Reshaping a nanobody against a Pedobacter response regulator

The target is a response regulator from Pedobacter, or possibly one domain of it.

Target sequence: MKKNIYVVEDNDDIRELVHYLLESEGYEVEAFANVSDFEQKFELIKPDALVLDIMLPDGNGMDLCNKIKANASTENMPILLMSANTNALYINKKSTANDFISKPFDIDEFVQKVAKILA

Starting nanobody: EVQLVESGGGLVQAGGSLRLSCAASGFTVSDYLMTWYRQAPGKEREWVAAILRNGKALYADSVKGRFTISRDNSKNTVYLQMNSLKPEDTAVYYCNVHKFLGGGGPRNYWGQGTQVTVSS

This is the structural model for those sequences.
Amino acid sequence: MKKNIYVVEDNDDIRELVHYLLESEGYEVEAFANVSDFEQKFELIKPDALVLDIMLPDGNGMDLCNKIKANASTENMPILLMSANTNALYINKKSTANDFISKPFDIDEFVQKVAKILA
Amino acid sequence: EVQLVESGGGLVQAGGSLRLSCAASGFTVSDYLMTWYRQAPGKEREWVAAILRNGKALYADSVKGRFTISRDNSKNTVYLQMNSLKPEDTAVYYCNVHKFLGGGGPRNYWGQGTQVTVSS
Repeated sequence: MKKNIYVVEDNDDIRELVHYLLESEGYEVEAFANVSDFEQKFELIKPDALVLDIMLPDGNGMDLCNKIKANASTENMPILLMSANTNALYINKKSTANDFISKPFDIDEFVQKVAKILA
Repeated sequence: EVQLVESGGGLVQAGGSLRLSCAASGFTVSDYLMTWYRQAPGKEREWVAAILRNGKALYADSVKGRFTISRDNSKNTVYLQMNSLKPEDTAVYYCNVHKFLGGGGPRNYWGQGTQVTVSS
């Protein structure tokens, strides 16, 4: 069956592009513009992976990632972080995410990283 | 054979405009995601504008409001209208088609690029 991916990204154009790319790759996708809407759905239905922007209007995606990974029921959730800041070493040291990509991103790199964390 | 040929680049003063063209062959531009990228010296390539199969245009924050992507299906060509150009827009601009060849995952095809230089 199709894998289901949740995307949390406040930028309308990036959110729609990411949604389109992942649907074109054959995933089912639900995209959210903020943490609150994401959390309402996440409490009810868990996806197969998350794509989270670090800077969100109502929270920090790195903190959210770390919270999810700290919970035993969701500790194995594959998570890709998106950041406008490219300090990958710092993000790796402070984050429990499976992978990271900096914005603006290469579309093919993005698609490949999502596939990799789901493998 | 898929080919993409960019044109329309050049030297322009800040505040000026350029229109880039991407002539495509070997596929129909309206069937795929068509994207403009740019790459400045010493920097990674970044997307700047995309046009979806349904004709919706999407933009990076750095160019939104200044650049317009469009296509002409009768000429199988994609355009990038660049207005209010800034020195930081100086880059080689590349046209890209993100083509899914079934089963095997995505394929990217790139043009050779066209240089845009914006002087102050």

The site combines a helical stretch from target Asp13 to Glu25 with a loop and helix from Pro104 to Ala115, offering hydrophobic side chains among many acidic ones. Numbering is sequential along each chain, with no antibody scheme. All structures and outcomes here are model predictions, untested by experiment.

Every mutation is in the binder and is made on the incumbent, the best design so far.

1. What happens to affinity when p.Leu33Gly and p.Asn108Tyr are introduced? Result: Predicted affinity falls. In the starting design, CDR1's Leu33 packs against target Tyr20, and CDR3's Asn108 hydrogen-bonds to target Asp108. Glycine removes a packing surface and tyrosine adds bulk, but the mutant cannot be placed reliably, so either could be responsible.

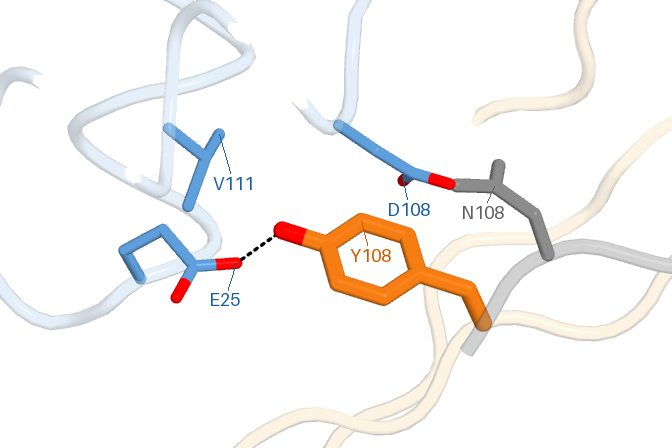
The p.Asn108Tyr mutation near target Glu25, Asp108 and Val111, with the old side chain gray, the new one orange and target residues blue. Each close-up shows one of several predicted models, with close polar atoms joined by dashes; the text goes by what most predictions agree on, which may be fewer bonds.

2. What is the expected affinity change for p.Leu58Ile with p.Asn108Thr? Result: A decrease. CDR2's Leu58 nestles against target Asp13, Glu16 and Leu17. Isoleucine branches closer to the backbone and may fit less well, while threonine shortens the reach toward target Asp108. No dependable pose emerges.

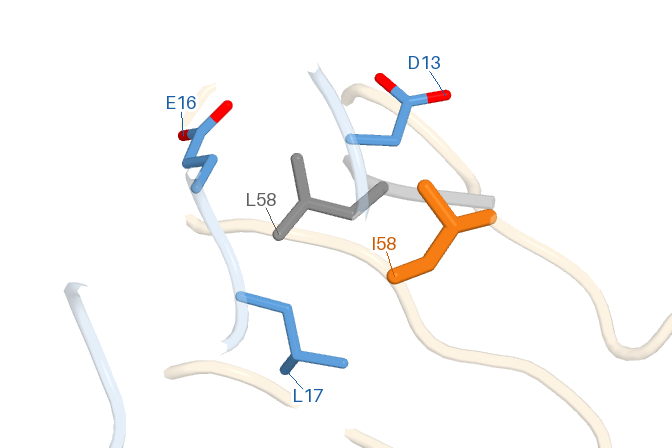
The p.Leu58Ile mutation beside target Asp13, Glu16 and Leu17.

3. Would p.Thr35Ser with p.Arg53Ile make a stronger or weaker candidate? Result: Weaker, the prediction suggests. Binder Thr35 only grazes target Ile107, whereas Arg53 hydrogen-bonds to target Tyr20. An isoleucine side chain cannot make that bond, though with the mutant's placement uncertain, the cause stays open.

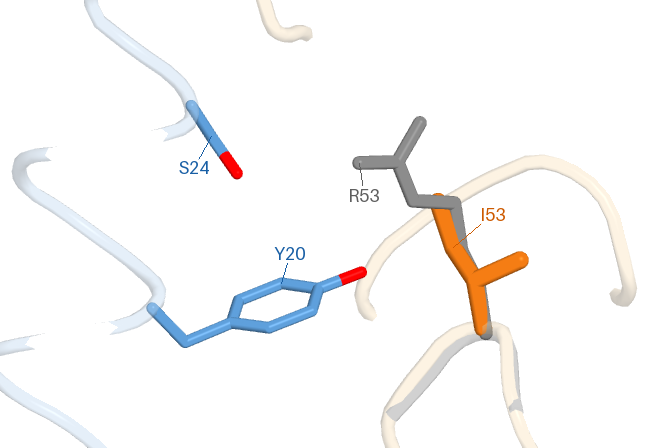
The p.Arg53Ile mutation near target Tyr20 and Ser24.

4. How does p.Leu58Ile with p.Gly105Ser change affinity? Result: It is predicted to lower it. Binder Gly105, in CDR3, merely brushes target Glu25. The pose becomes uncertain, and a second loss involving Ile58 suggests that leucine's shape matters, although serine could also restrict the loop.

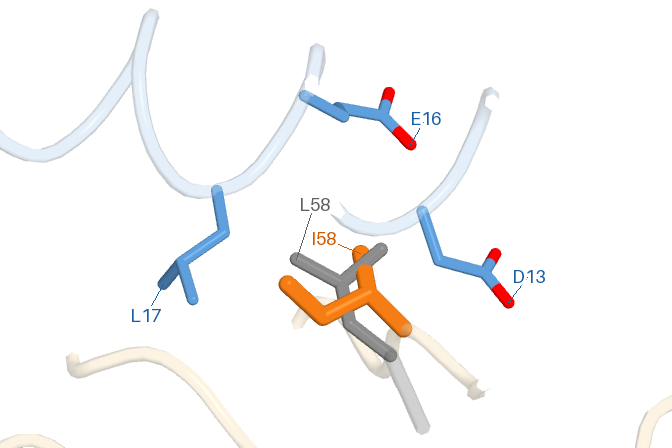
The p.Leu58Ile mutation against target Asp13, Glu16 and Leu17.

5. Does p.Leu33Met with p.Lys56Asp improve binding, or is it a liability? Result: A predicted liability. Binder Lys56 forms a salt bridge with target Glu16, so aspartate would turn attraction into repulsion. Methionine also alters the surface facing target Tyr20. The mutant has no convincing pose, and the starting design remains the incumbent.

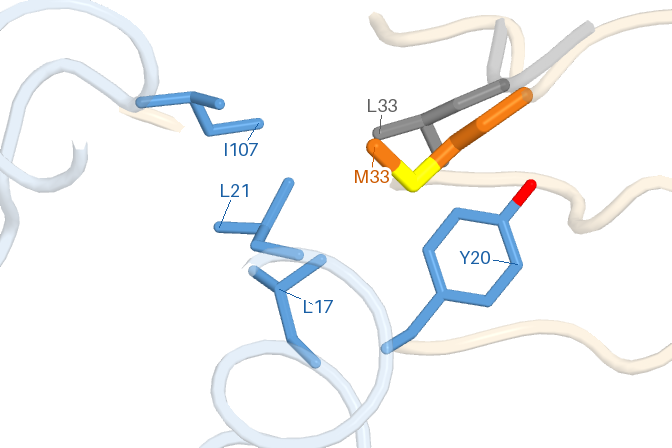
The p.Leu33Met mutation, overlaid on the earlier pose, with target Leu17, Tyr20, Leu21 and Ile107.

6. What happens to affinity with p.Arg53Lys, p.Gly103His and p.Pro106Ile? Result: Predicted affinity rises, and all three carry forward. Lys53 only skims target Tyr20, giving up arginine's hydrogen bond. Ile106 loses proline's packing on target Val111, and position 103 has no lasting contact before or after. These contacts do not explain the gain.

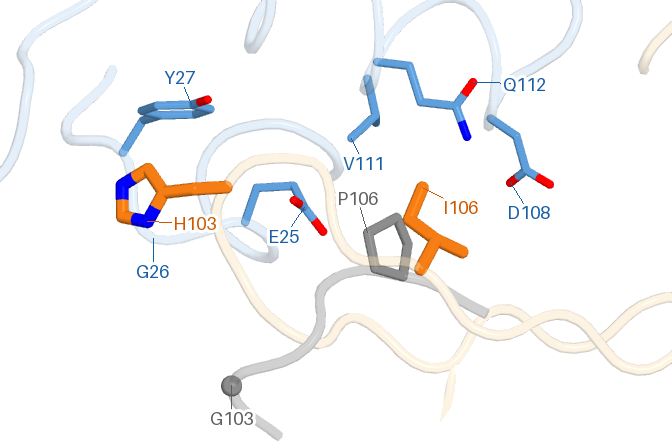
The p.Pro106Ile and p.Gly103His mutations near target Glu25, Tyr27, Asp108 and Val111.

7. What is the expected affinity change for p.Gly102Tyr with p.Gly105Tyr? Result: A decrease. Neither CDR3 position holds a steady target contact, as glycine or as tyrosine. The rings may cost the loop useful flexibility while adding nothing to the interface.

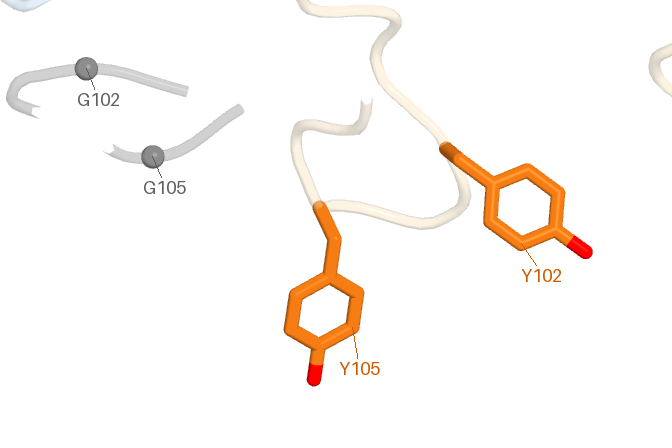
The p.Gly105Tyr and p.Gly102Tyr mutations, with the old binder overlaid on the new pose and no target residue close enough to draw.

8. Would p.Tyr59Phe with p.Gly105Ala make a stronger or weaker candidate? Result: Weaker, by prediction. CDR2's Tyr59 bonds to target Asp13 through its backbone, which phenylalanine shares, and Gly105 has no steady contact. The contacts offer no clear reason why the mutant's pose becomes unreliable.

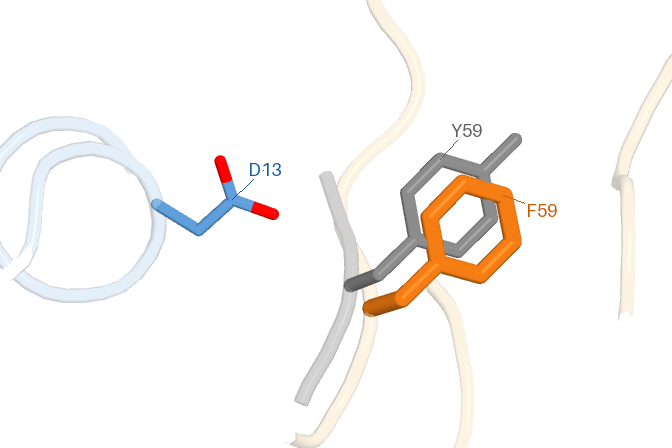
The p.Tyr59Phe mutation beside target Asp13.

9. How does p.Leu58Gly with p.His103Leu change affinity? Result: It lowers predicted affinity sharply, leaving no trustworthy pose. Binder His103 has no stable contact to lose, whereas glycine at 58 removes the side chain resting on target Asp13, Glu16 and Leu17. That looks the likelier cause.

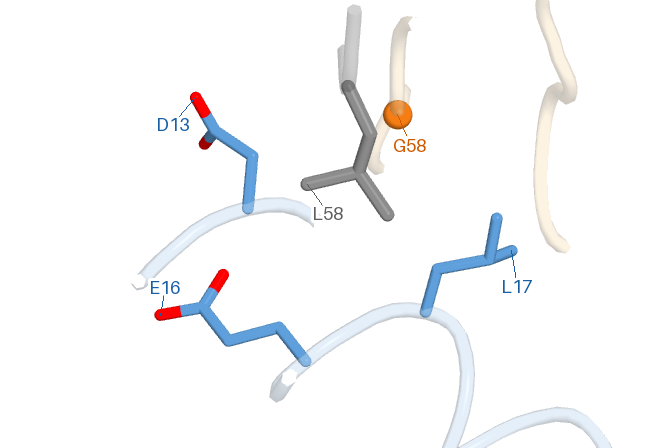
The p.Leu58Gly mutation facing target Asp13, Glu16 and Leu17.

10. Does p.Leu33Gln with p.Asn108Asp improve binding, or is it a liability? Result: A severe predicted liability. Glutamine puts a polar group where leucine meets target Tyr20, and aspartate replaces a hydrogen-bond donor to target Asp108 with a like charge. Both are plausible penalties, and the binding geometry is left unresolved.

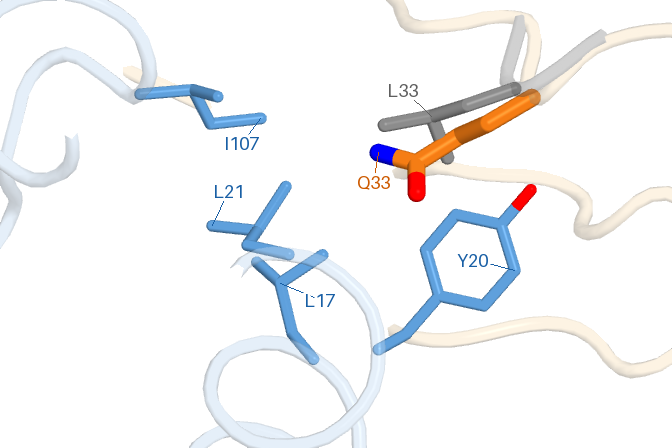
The p.Leu33Gln mutation, overlaid on the earlier pose, with target Leu17, Tyr20, Leu21 and Ile107.

11. What happens to affinity with p.Lys99Ile and p.Arg107Glu? Result: Predicted affinity rises, making this mutant the incumbent. Neither CDR3 position steadily touches the target before or after. The effect may lie in loop shape, since this design has the backbones of binder His103 and Gly104 bonding to target Glu25, and Ile106 packing against target Asp108 and Val111.

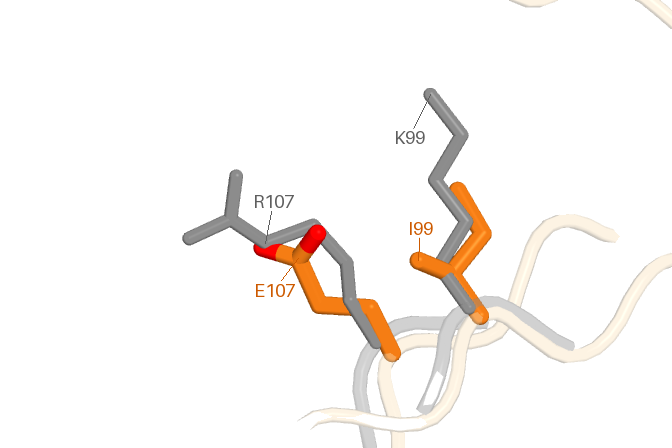
The p.Lys99Ile and p.Arg107Glu mutations, with no target residue close enough to draw.

12. What is the expected affinity change for p.Leu58Glu, p.Gly104Pro and p.Ile106Leu? Result: A large decrease, with no credible pose. Glutamate would bring negative charge between target Asp13 and Glu16. Proline lacks the backbone NH that glycine can offer target Glu25, and leucine reshapes the contact with target Asp108 and Val111. Their effects cannot be separated.

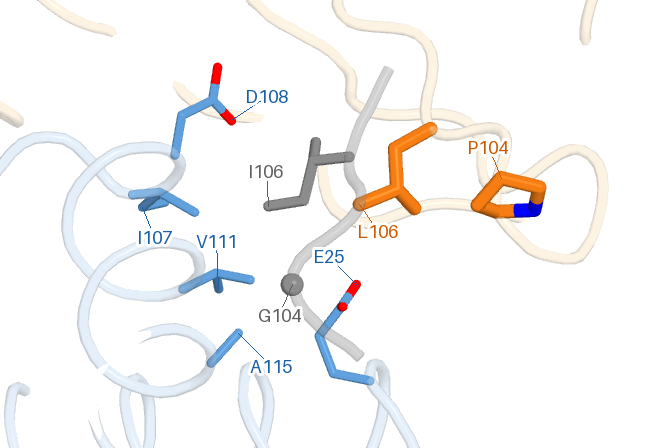
The p.Ile106Leu and p.Gly104Pro mutations, overlaid on the earlier pose, near target Glu25, Asp108 and Val111.

13. Would p.His98Tyr with p.His103Leu make a stronger or weaker candidate? Result: Stronger, the prediction suggests, and both are kept. In CDR3, Tyr98 retains histidine's packing on target Ile107 but drops its hydrogen bond to target Asp108. Leu103 preserves the backbone bonds to target Glu25. The larger ring at 98 may suit Ile107, though neither mutation is tested alone.

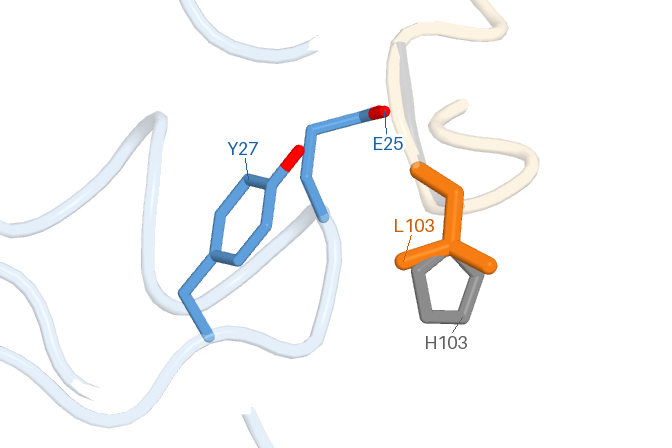
The p.His103Leu mutation beside target Glu25 and Tyr27.

14. How does p.Lys53Arg with p.Leu103Gly and p.Ile106Tyr change affinity? Result: It lowers predicted affinity greatly, and the placement becomes doubtful. Lys53, in faint contact with target Tyr20, reverts to its starting residue. So does Leu103, where glycine may loosen the backbone that holds target Glu25. Tyrosine may also be too bulky for Ile106's place against target Val111.

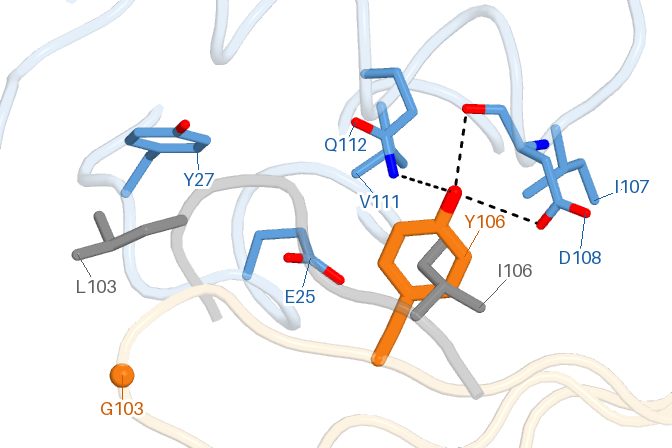
The p.Ile106Tyr and p.Leu103Gly mutations near target Glu25, Tyr27, Asp108 and Val111.

15. Does p.Tyr59Phe with p.Tyr98Phe improve binding, or is it a liability? Result: A major predicted liability, with no settled pose. Each mutation removes only a hydroxyl. Phenylalanine could in principle keep both the backbone bond from 59 to target Asp13 and the packing of 98 on target Ile107, so the contacts leave this loss unexplained.

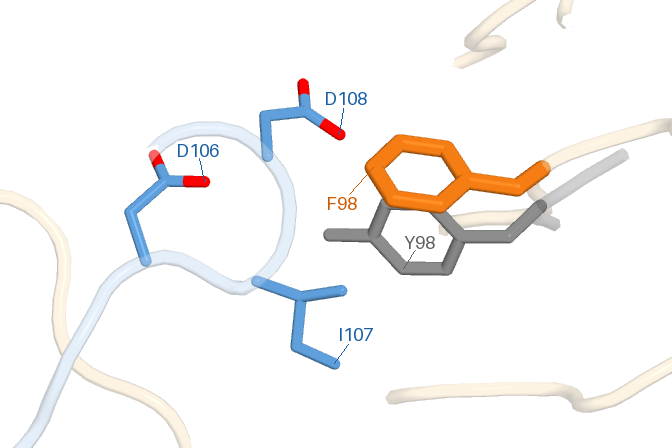
The p.Tyr98Phe mutation, overlaid on the earlier pose, beside target Asp106, Ile107 and Asp108.

16. What happens to affinity with p.Leu103His and p.Asn108Ser? Result: Predicted affinity rises, and both carry forward. His103 keeps the backbone bonds to target Glu25, and binder Gly102 gains one. Ser108 only grazes target Asp108, so asparagine's hydrogen bond appears dispensable here. The smaller side chain may help the loop settle, but neither mutation can be credited alone.

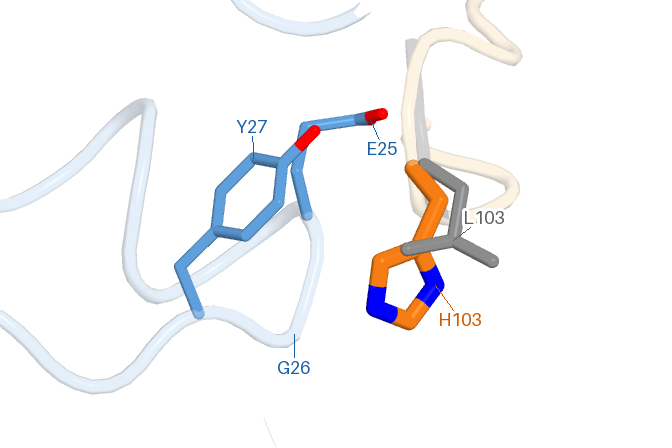
The p.Leu103His mutation beside target Glu25, Gly26 and Tyr27.

That mutant is the best overall, predicted to be far better than the start and modelled with a confident interface. It carries p.Arg53Lys, p.His98Tyr, p.Lys99Ile, p.Gly103His, p.Pro106Ile, p.Arg107Glu and p.Asn108Ser.

Final nanobody: EVQLVESGGGLVQAGGSLRLSCAASGFTVSDYLMTWYRQAPGKEREWVAAILKNGKALYADSVKGRFTISRDNSKNTVYLQMNSLKPEDTAVYYCNVYIFLGHGGIESYWGQGTQVTVSS

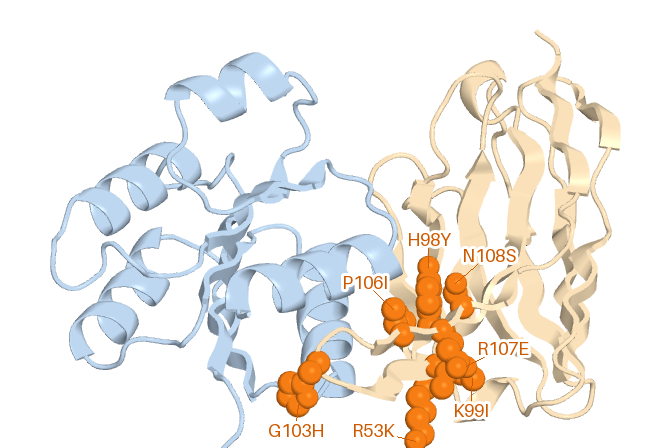
The whole final complex, with the target pale blue, the binder pale orange and side chains that differ from the start as orange spheres.

What does this target want? The predictions favor hydrophobic cover for its first helix: binder Leu33 and Leu52 on target Tyr20, Trp47 and Leu58 on Leu17, and Phe100 on Leu21. Binder Lys56 and Lys64 supply positive charge to target Glu16 and Asp13, while Asp61 hydrogen-bonds to target Asn11. Across the site, binder Tyr37 and Tyr98 meet target Ile107, and aliphatic Ile106 covers target Val111.

They also favor a glycine-rich CDR3 whose backbone, from 102 to 105, bonds to target Glu25, with histidine or leucine accepted at 103. Avoid acidic replacements at binder 56, 58 and 108, and be wary of replacing Leu33, Leu58, Tyr59 or the glycines at 102, 104 and 105. Every mutant that does so fares worse, though each carries several mutations, so these cautions remain inferences.